The target was a PAS domain S-box-containing protein from Rhodothermus.

Target sequence: MRPLSALCSEPVSLVVDREGVIRSVSPGHMGWLRAGRHRLLGHPWWELIHPNDRQQVVQRVRSMQRGQEKPEGWRVRVRSGSGTWRWIQMTAKRQPGGFIRLSLNQMNVAG

Starting nanobody, numbered sequentially along the chain: EVQLVESGGGVVQPGGSLRLSCVASRIIFSLSWMAWYRQTPGNQRDWLATIDSVGDPGYADSVKGRFTVSRDNAKNTVYLQMNSLRPEDTALYYCRDIFSDYWGQGTLVTVSS

Computed backbone of the complex, before any changes:
Amino acid sequence: MRPLSALCSEPVSLVVDREGVIRSVSPGHMGWLRAGRHRLLGHPWWELIHPNDRQQVVQRVRSMQRGQEKPEGWRVRVRSGSGTWRWIQMTAKRQPGGFIRLSLNQMNVAG
Amino acid sequence: EVQLVESGGGVVQPGGSLRLSCVASRIIFSLSWMAWYRQTPGNQRDWLATIDSVGDPGYADSVKGRFTVSRDNAKNTVYLQMNSLRPEDTALYYCRDIFSDYWGQGTLVTVSS
Repeated sequence: MRPLSALCSEPVSLVVDREGVIRSVSPGHMGWLRAGRHRLLGHPWWELIHPNDRQQVVQRVRSMQRGQEKPEGWRVRVRSGSGTWRWIQMTAKRQPGGFIRLSLNQMNVAG
Repeated sequence: EVQLVESGGGVVQPGGSLRLSCVASRIIFSLSWMAWYRQTPGNQRDWLATIDSVGDPGYADSVKGRFTVSRDNAKNTVYLQMNSLRPEDTALYYCRDIFSDYWGQGTLVTVSS
């Protein structure tokens, strides 16, 4: 039987409103975020991000919501469903109405 | 380390109001994003409100319209004005800088008839 952490690598998509609140989560299987689902909808997206990584990514996403048009990507630590921090590749893309789509993808392990 | 001191809690009747304060130190307050949470016994802390570095707020659906967050950068202080209080608002209230991993001891709010 494979370790549970190996099964938690599936990608996640979130839609975040103008106030930074998560309003939808991708409908697919929620691998590594499964235990955290009940804490996602209605909560601020930055709660998922390690406090030491928040300032950079939060300010950039906020600037996109205010009108900057560039899609951006970051490597950040995100809290897994088991409560441990994982490095992931996050990208952000502006949506209609000032919403933001955040895509969280597991990074390959560097050797 | 970051230090956060919440105050202004107390006992009020339903429908009443309270204003909470949180003084923060050992952070660059003008660049911080400050947030309020609350916690009841046996439960996790619940997010209530955030105020960003330029003063733009965000609220949880459960408190929108009743609670107002504000900040005073000259005093390194964030406030939570709580109106139309209900018994379910009874909790220990915490502030935090979202860019740090520290919590204060909180201030107790009790709403009882």

All structures and binding effects described here were computed rather than measured, and may be mistaken.

## Trial 1: F99Y

The replacement F99Y in CDR3 sharply lowered computed binding relative to the starting design, which served as the template until a variant improved on it. Phe99 had rested against Arg54, Gln55 and Val58 in a helical part of the target, whereas the tyrosine variant could not be placed reliably. Tyrosine adds only a hydroxyl, suggesting little tolerance for extra length or polarity at the ring's tip.

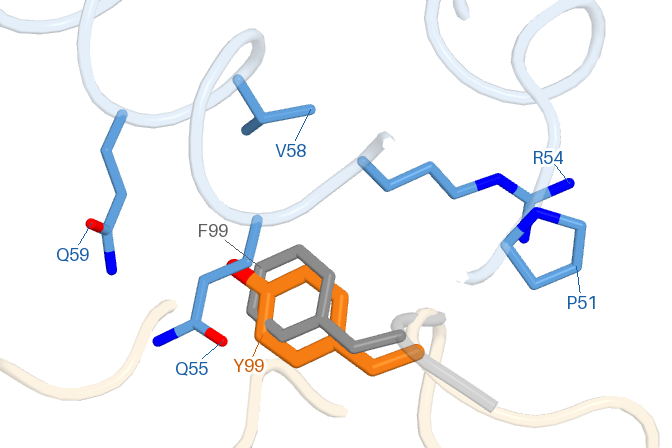
F99Y is shown with the old side chain in gray, the new one in orange, and target residues including Arg54, Gln55 and Val58 in blue. Here and below, any dashes link polar atoms that lie close in one sampled model; the discussion ignores those that don't recur across predictions.

## Trial 2: P57H+G58M+F99W

The combination P57H+G58M+F99W greatly underperformed in silico. In the template, Pro57 and Gly58 of CDR2 only grazed the target's Glu19, while Phe99 lay against the helix. No dependable complex emerged with the larger side chains. Crowding was a plausible cause, but could not be traced to any one replacement.

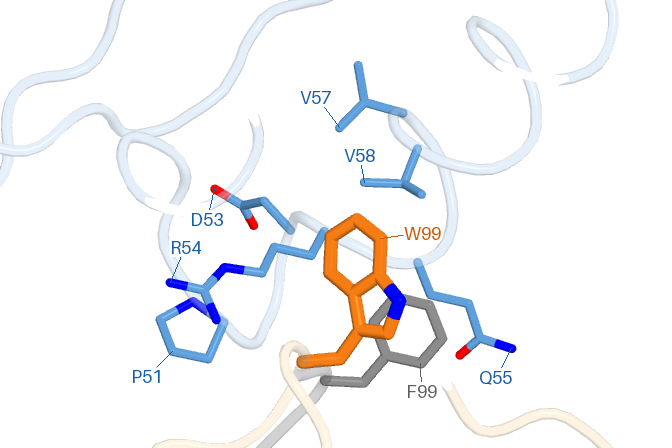
F99W is overlaid on the template's pose near target Arg54, Gln55 and Val58.

## Trial 3: I28D

With I28D in CDR1, computed binding went up, and this variant became the template. Neither isoleucine nor aspartate made a lasting contact with the target, and elsewhere the binder's Asp56 lost its salt bridge to target Arg62, so the contacts did not explain the gain. Aspartate may simply have suited a position outside the interface better than a hydrophobic side chain did.

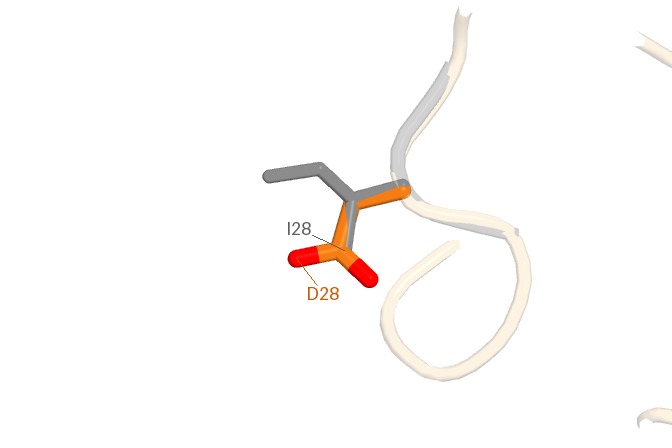
I28D is shown with no target residue near enough to draw.

## Trial 4: S53N

Computed binding was essentially unchanged by S53N, and the template kept its serine. This CDR2 position formed no persistent target contact with either side chain, consistent with a neutral exchange between small polar residues.

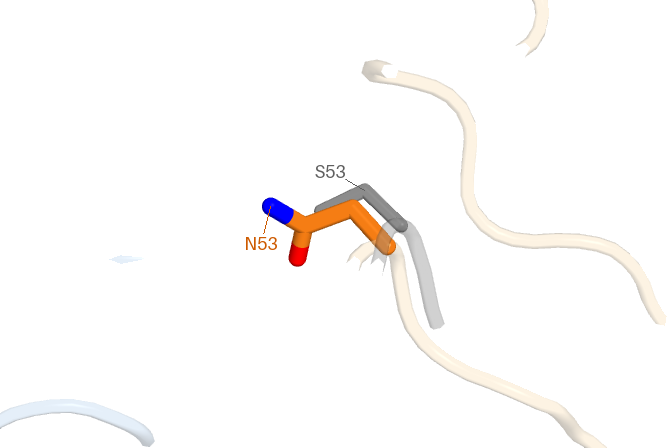
S53N appears without any target residue in range.

## Trial 5: L31S+I98D+S100F

Introducing L31S+I98D+S100F sent computed binding steeply down. The binder's Leu31 and Ser100 had no stable partners, but Ile98 in CDR3 had packed against target Trp46 and hydrogen-bonded through its backbone to target Arg54. The variant's placement was uncertain. A carboxylate is a poor substitute for a hydrocarbon against an aromatic ring, although this trial did not separate that effect from the other replacements.

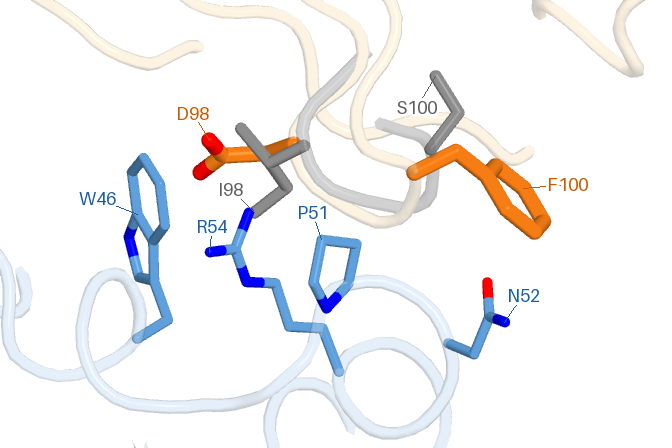
I98D+S100F is superimposed on the template's pose beside target Trp46, Pro51 and Arg54.

## Trial 6: S32K

The CDR1 replacement S32K underperformed the template in silico by a wide margin. Neither serine nor the longer, positively charged lysine engaged the target consistently, leaving the loss unexplained by contacts.

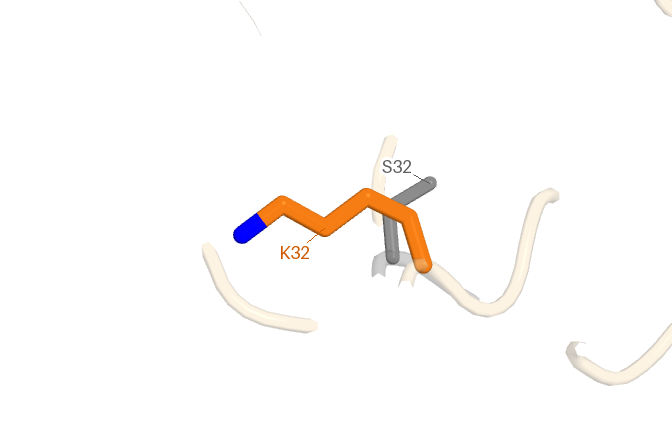
S32K is drawn with no target residue nearby.

## Trial 7: D101T

Computed binding fell markedly with D101T in CDR3. Threonine sat against the target's Pro51 just as aspartate had, so no lost contact accounted for the result. The negative charge may have mattered, or the branched threonine may have suited the loop less well.

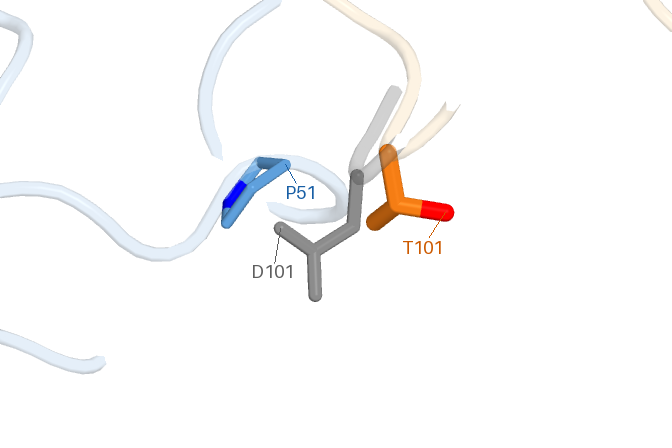
D101T is shown next to target Pro51.

## Trial 8: S100W

On its own, S100W caused a large drop in computed binding. Ser100 had no regular contact with the target, but lay between the binder's Phe99 and Asp101, which did. With tryptophan there, no convincing arrangement of the complex was found, perhaps because its bulk disturbed the way CDR3 presented those neighbours.

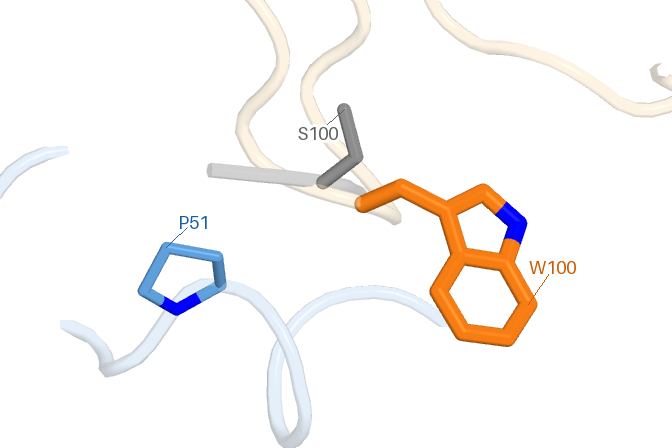
S100W is laid onto the template's pose near target Pro51.

## Trial 9: I98W+F99S+S100F

Rewriting CDR3 with I98W+F99S+S100F gave a variant that heavily underperformed in silico. It removed the side chains that had covered target Trp46, Arg54, Gln55 and Val58, and no trustworthy new contacts could be assigned. The loop remained rich in aromatic rings, suggesting that the placement of hydrophobic groups mattered more than their abundance.

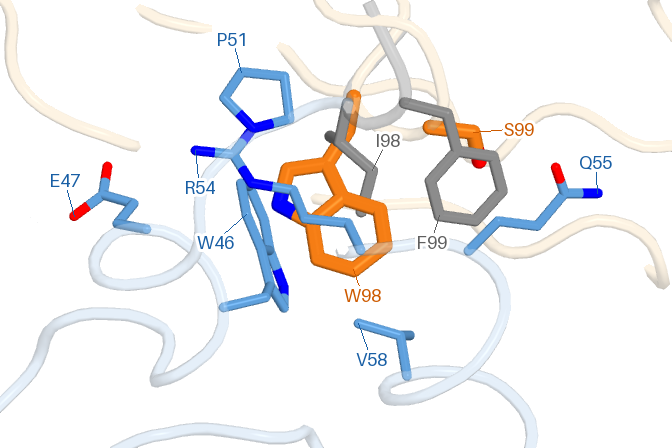
I98W+F99S is overlaid on the template's pose with target Trp46, Arg54, Gln55 and Val58.

## Trial 10: D52K

The CDR2 charge reversal D52K left computed binding about level and was not carried forward. In the template, Asp52 formed salt bridges with the target's Arg62 and Arg66, whereas lysine put a positive charge close to Arg62. These contacts would have suggested a penalty. Its absence implied that the salt bridges contributed little overall, as can happen when water screens flexible charged side chains.

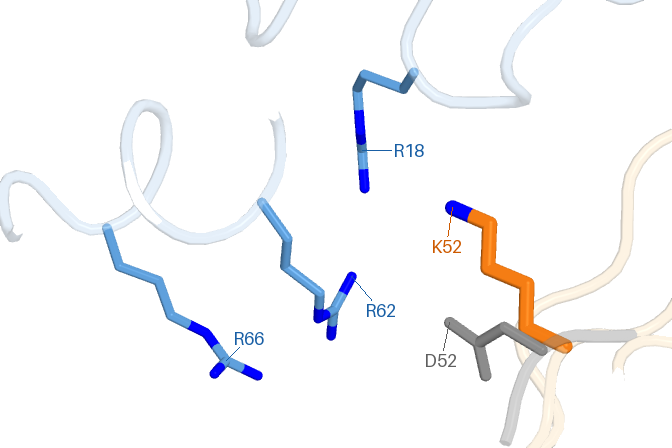
D52K is shown with target Arg18, Arg62 and Arg66.

## Trial 11: F99Q

With F99Q, computed binding dropped far below that of the template. The phenyl ring had lain across target Arg54, Gln55 and Val58, and the glutamine variant had no well-defined position on the target. A flexible amide probably could not replace a flat, nonpolar surface against valine and the hydrocarbon portions of the other side chains.

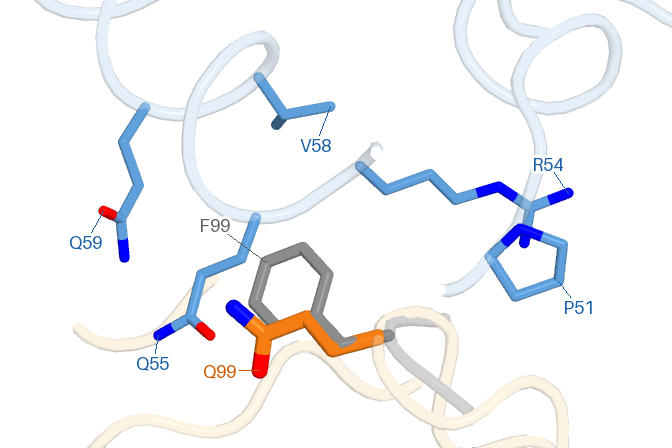
F99Q is superimposed on the template's pose near target Arg54, Gln55 and Val58.

## Trial 12: T50M+Y59P+R96Y

The variant T50M+Y59P+R96Y strongly underperformed in silico. In CDR2, Thr50 had leaned on target Trp46 and Tyr59 had brushed target Glu19 and Val21, while Arg96 of CDR3 stood near the similarly charged target Arg54. The new complex was too uncertain to interpret. Any relief of repulsion may have been outweighed by methionine's length or proline's constraint on the backbone.

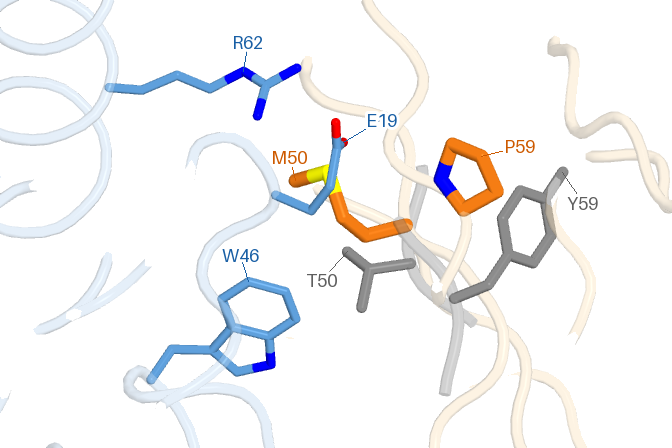
T50M+Y59P is drawn with target Glu19, Trp46 and Arg62.

## Trial 13: D52N+D56E+I98L

A steep fall in computed binding followed D52N+D56E+I98L. The template's Asp52 had paired with target Arg62 and Arg66, Asp56 with Arg66, and Ile98 had met target Trp46 and Arg54. Although each replacement was conservative, the variant could not be positioned with confidence. Since position 52 had tolerated lysine, leucine's altered branching or glutamate's extra length seemed likelier causes, but neither was tested alone.

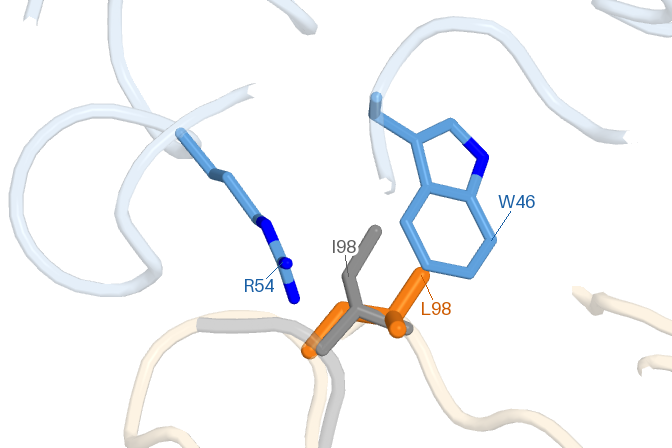
I98L is laid onto the template's pose beside target Trp46 and Arg54.

## Trial 14: Y59D+F99I+D101N

Together, Y59D+F99I+D101N reduced computed binding severely. The binder's Tyr59 had only skimmed target Glu19 and Val21, while Phe99 and Asp101 had met the helical surface from target Pro51 to Val58. No reliable interface was obtained for the variant. Both CDR3 positions had already proved sensitive to single replacements, so either could have contributed.

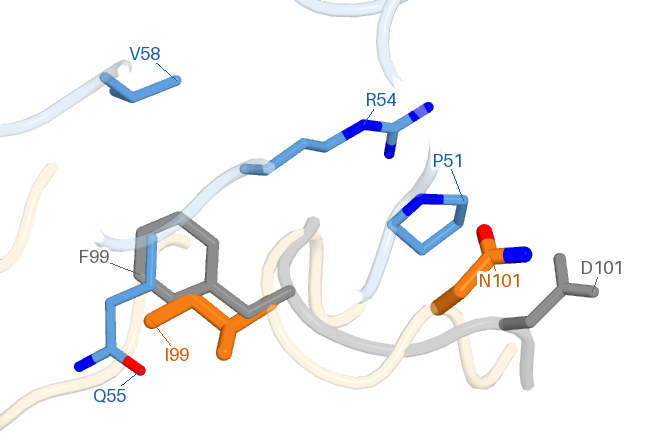
F99I+D101N is overlaid on the template's pose with target Pro51, Arg54, Gln55 and Val58.

## Trial 15: I98W

Tested alone, I98W greatly underperformed the template in silico. Isoleucine had combined side-chain packing against target Trp46 with a backbone hydrogen bond to target Arg54, whereas tryptophan left the binding geometry unresolved. The indole was probably too large to let the loop approach as closely.

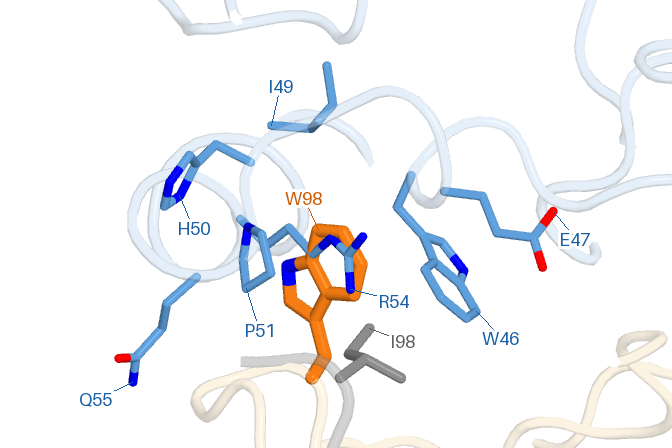
I98W is superimposed on the template's pose among target residues including Trp46, Pro51 and Arg54.

## Trial 16: D101Y

Computed binding went down sharply with D101Y. Aspartate had rested on the target's Pro51, but no credible placement emerged for tyrosine. Because both the compact threonine and the bulky tyrosine had fared poorly, loss of the carboxylate offered a more consistent explanation than size alone.

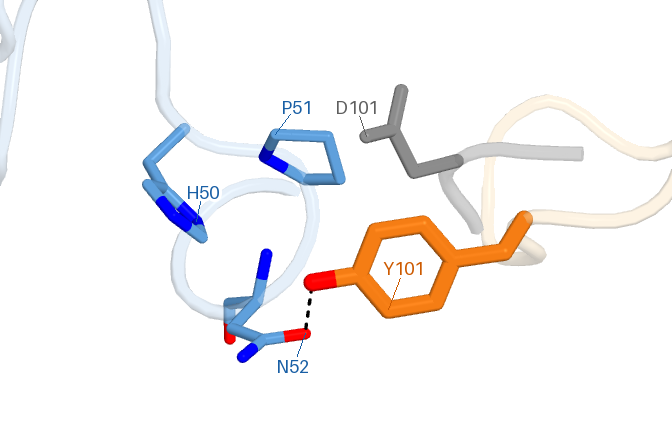
D101Y is shown beside target His50, Pro51 and Asn52.

## Trial 17: L31S+D56N+G58S

The combination L31S+D56N+G58S outperformed the template in silico and took its place. In CDR2, Ser58 packed against target Glu19, which glycine had scarcely reached, while Asn56 gave up aspartate's salt bridge to target Arg66. Position 31 in CDR1 had no sustained contact before or after. The added packing may have helped, as may the removal of an unengaged leucine, but the individual contributions were not isolated.

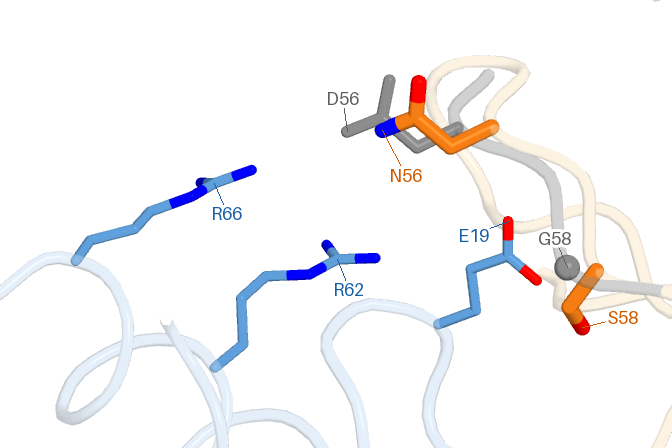
D56N+G58S is drawn with target Glu19, Arg62 and Arg66.

## Trial 18: F99Q

Repeated on the new template, F99Q again produced a large decrease in computed binding. Here Phe99 had contacted target Arg54 and Gln55, and glutamine once more left the complex poorly defined. The changes in CDR1 and CDR2 had apparently not relieved the dependence on the ring.

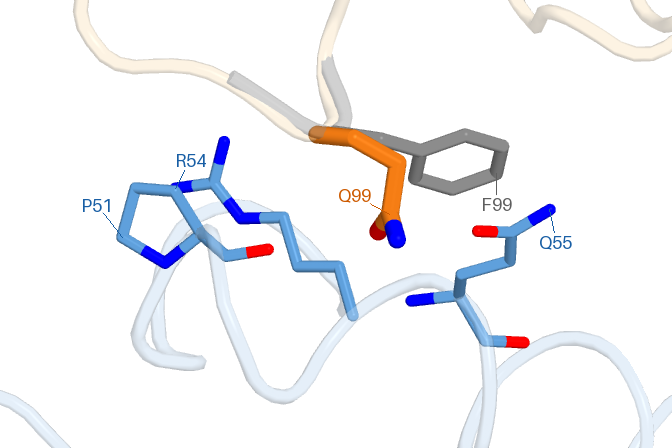
F99Q is laid onto the template's pose near target Pro51, Arg54 and Gln55.

## The final design and the target's preferences

The best design was that of trial 17, which carried I28D+L31S+D56N+G58S. It far outperformed the starting nanobody in silico, and its interface was predicted with confidence.

Final sequence: EVQLVESGGGVVQPGGSLRLSCVASRIDFSSSWMAWYRQTPGNQRDWLATIDSVGNPSYADSVKGRFTVSRDNAKNTVYLQMNSLRPEDTALYYCRDIFSDYWGQGTLVTVSS

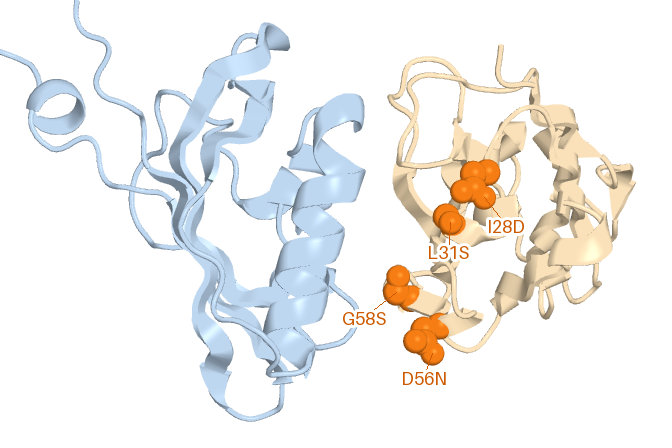
The final complex is shown with the target in pale blue, the binder in pale orange, and the side chains that differ from the start as orange spheres.

The modelled interface extended well beyond CDR3. In the binder's framework, Trp47 covered target Val21, His43, Pro44 and Trp46, while Tyr37 and Gln44 hydrogen-bonded to target Glu47 and Arg39, respectively. The binder's Asp61 formed a salt bridge with target Arg23, as did its Lys64 with target Glu19. Trp33 of CDR1 lay against target Val58 and Arg62, and Thr50 of CDR2 against target Trp46. None of these binder positions was varied alone, so the case for keeping their aromatic, polar and charged side chains rested mainly on contacts.

Above all, the predictions favored an intact CDR3: isoleucine at 98 against target Trp46, an unsubstituted phenyl ring at 99 against target Arg54 and Gln55, a small residue at 100, and aspartate at 101 beside target Pro51. They disfavored tryptophan at 98 or 100, polar groups at 99, loss of the carboxylate at 101, and lysine at 32. The salt bridges from binder positions 52 and 56 appeared dispensable. The favored binder kept its central packing and carried small polar side chains around it, with aspartate at 28 and, as a set, serine at 31, asparagine at 56 and serine at 58 against the target's Glu19.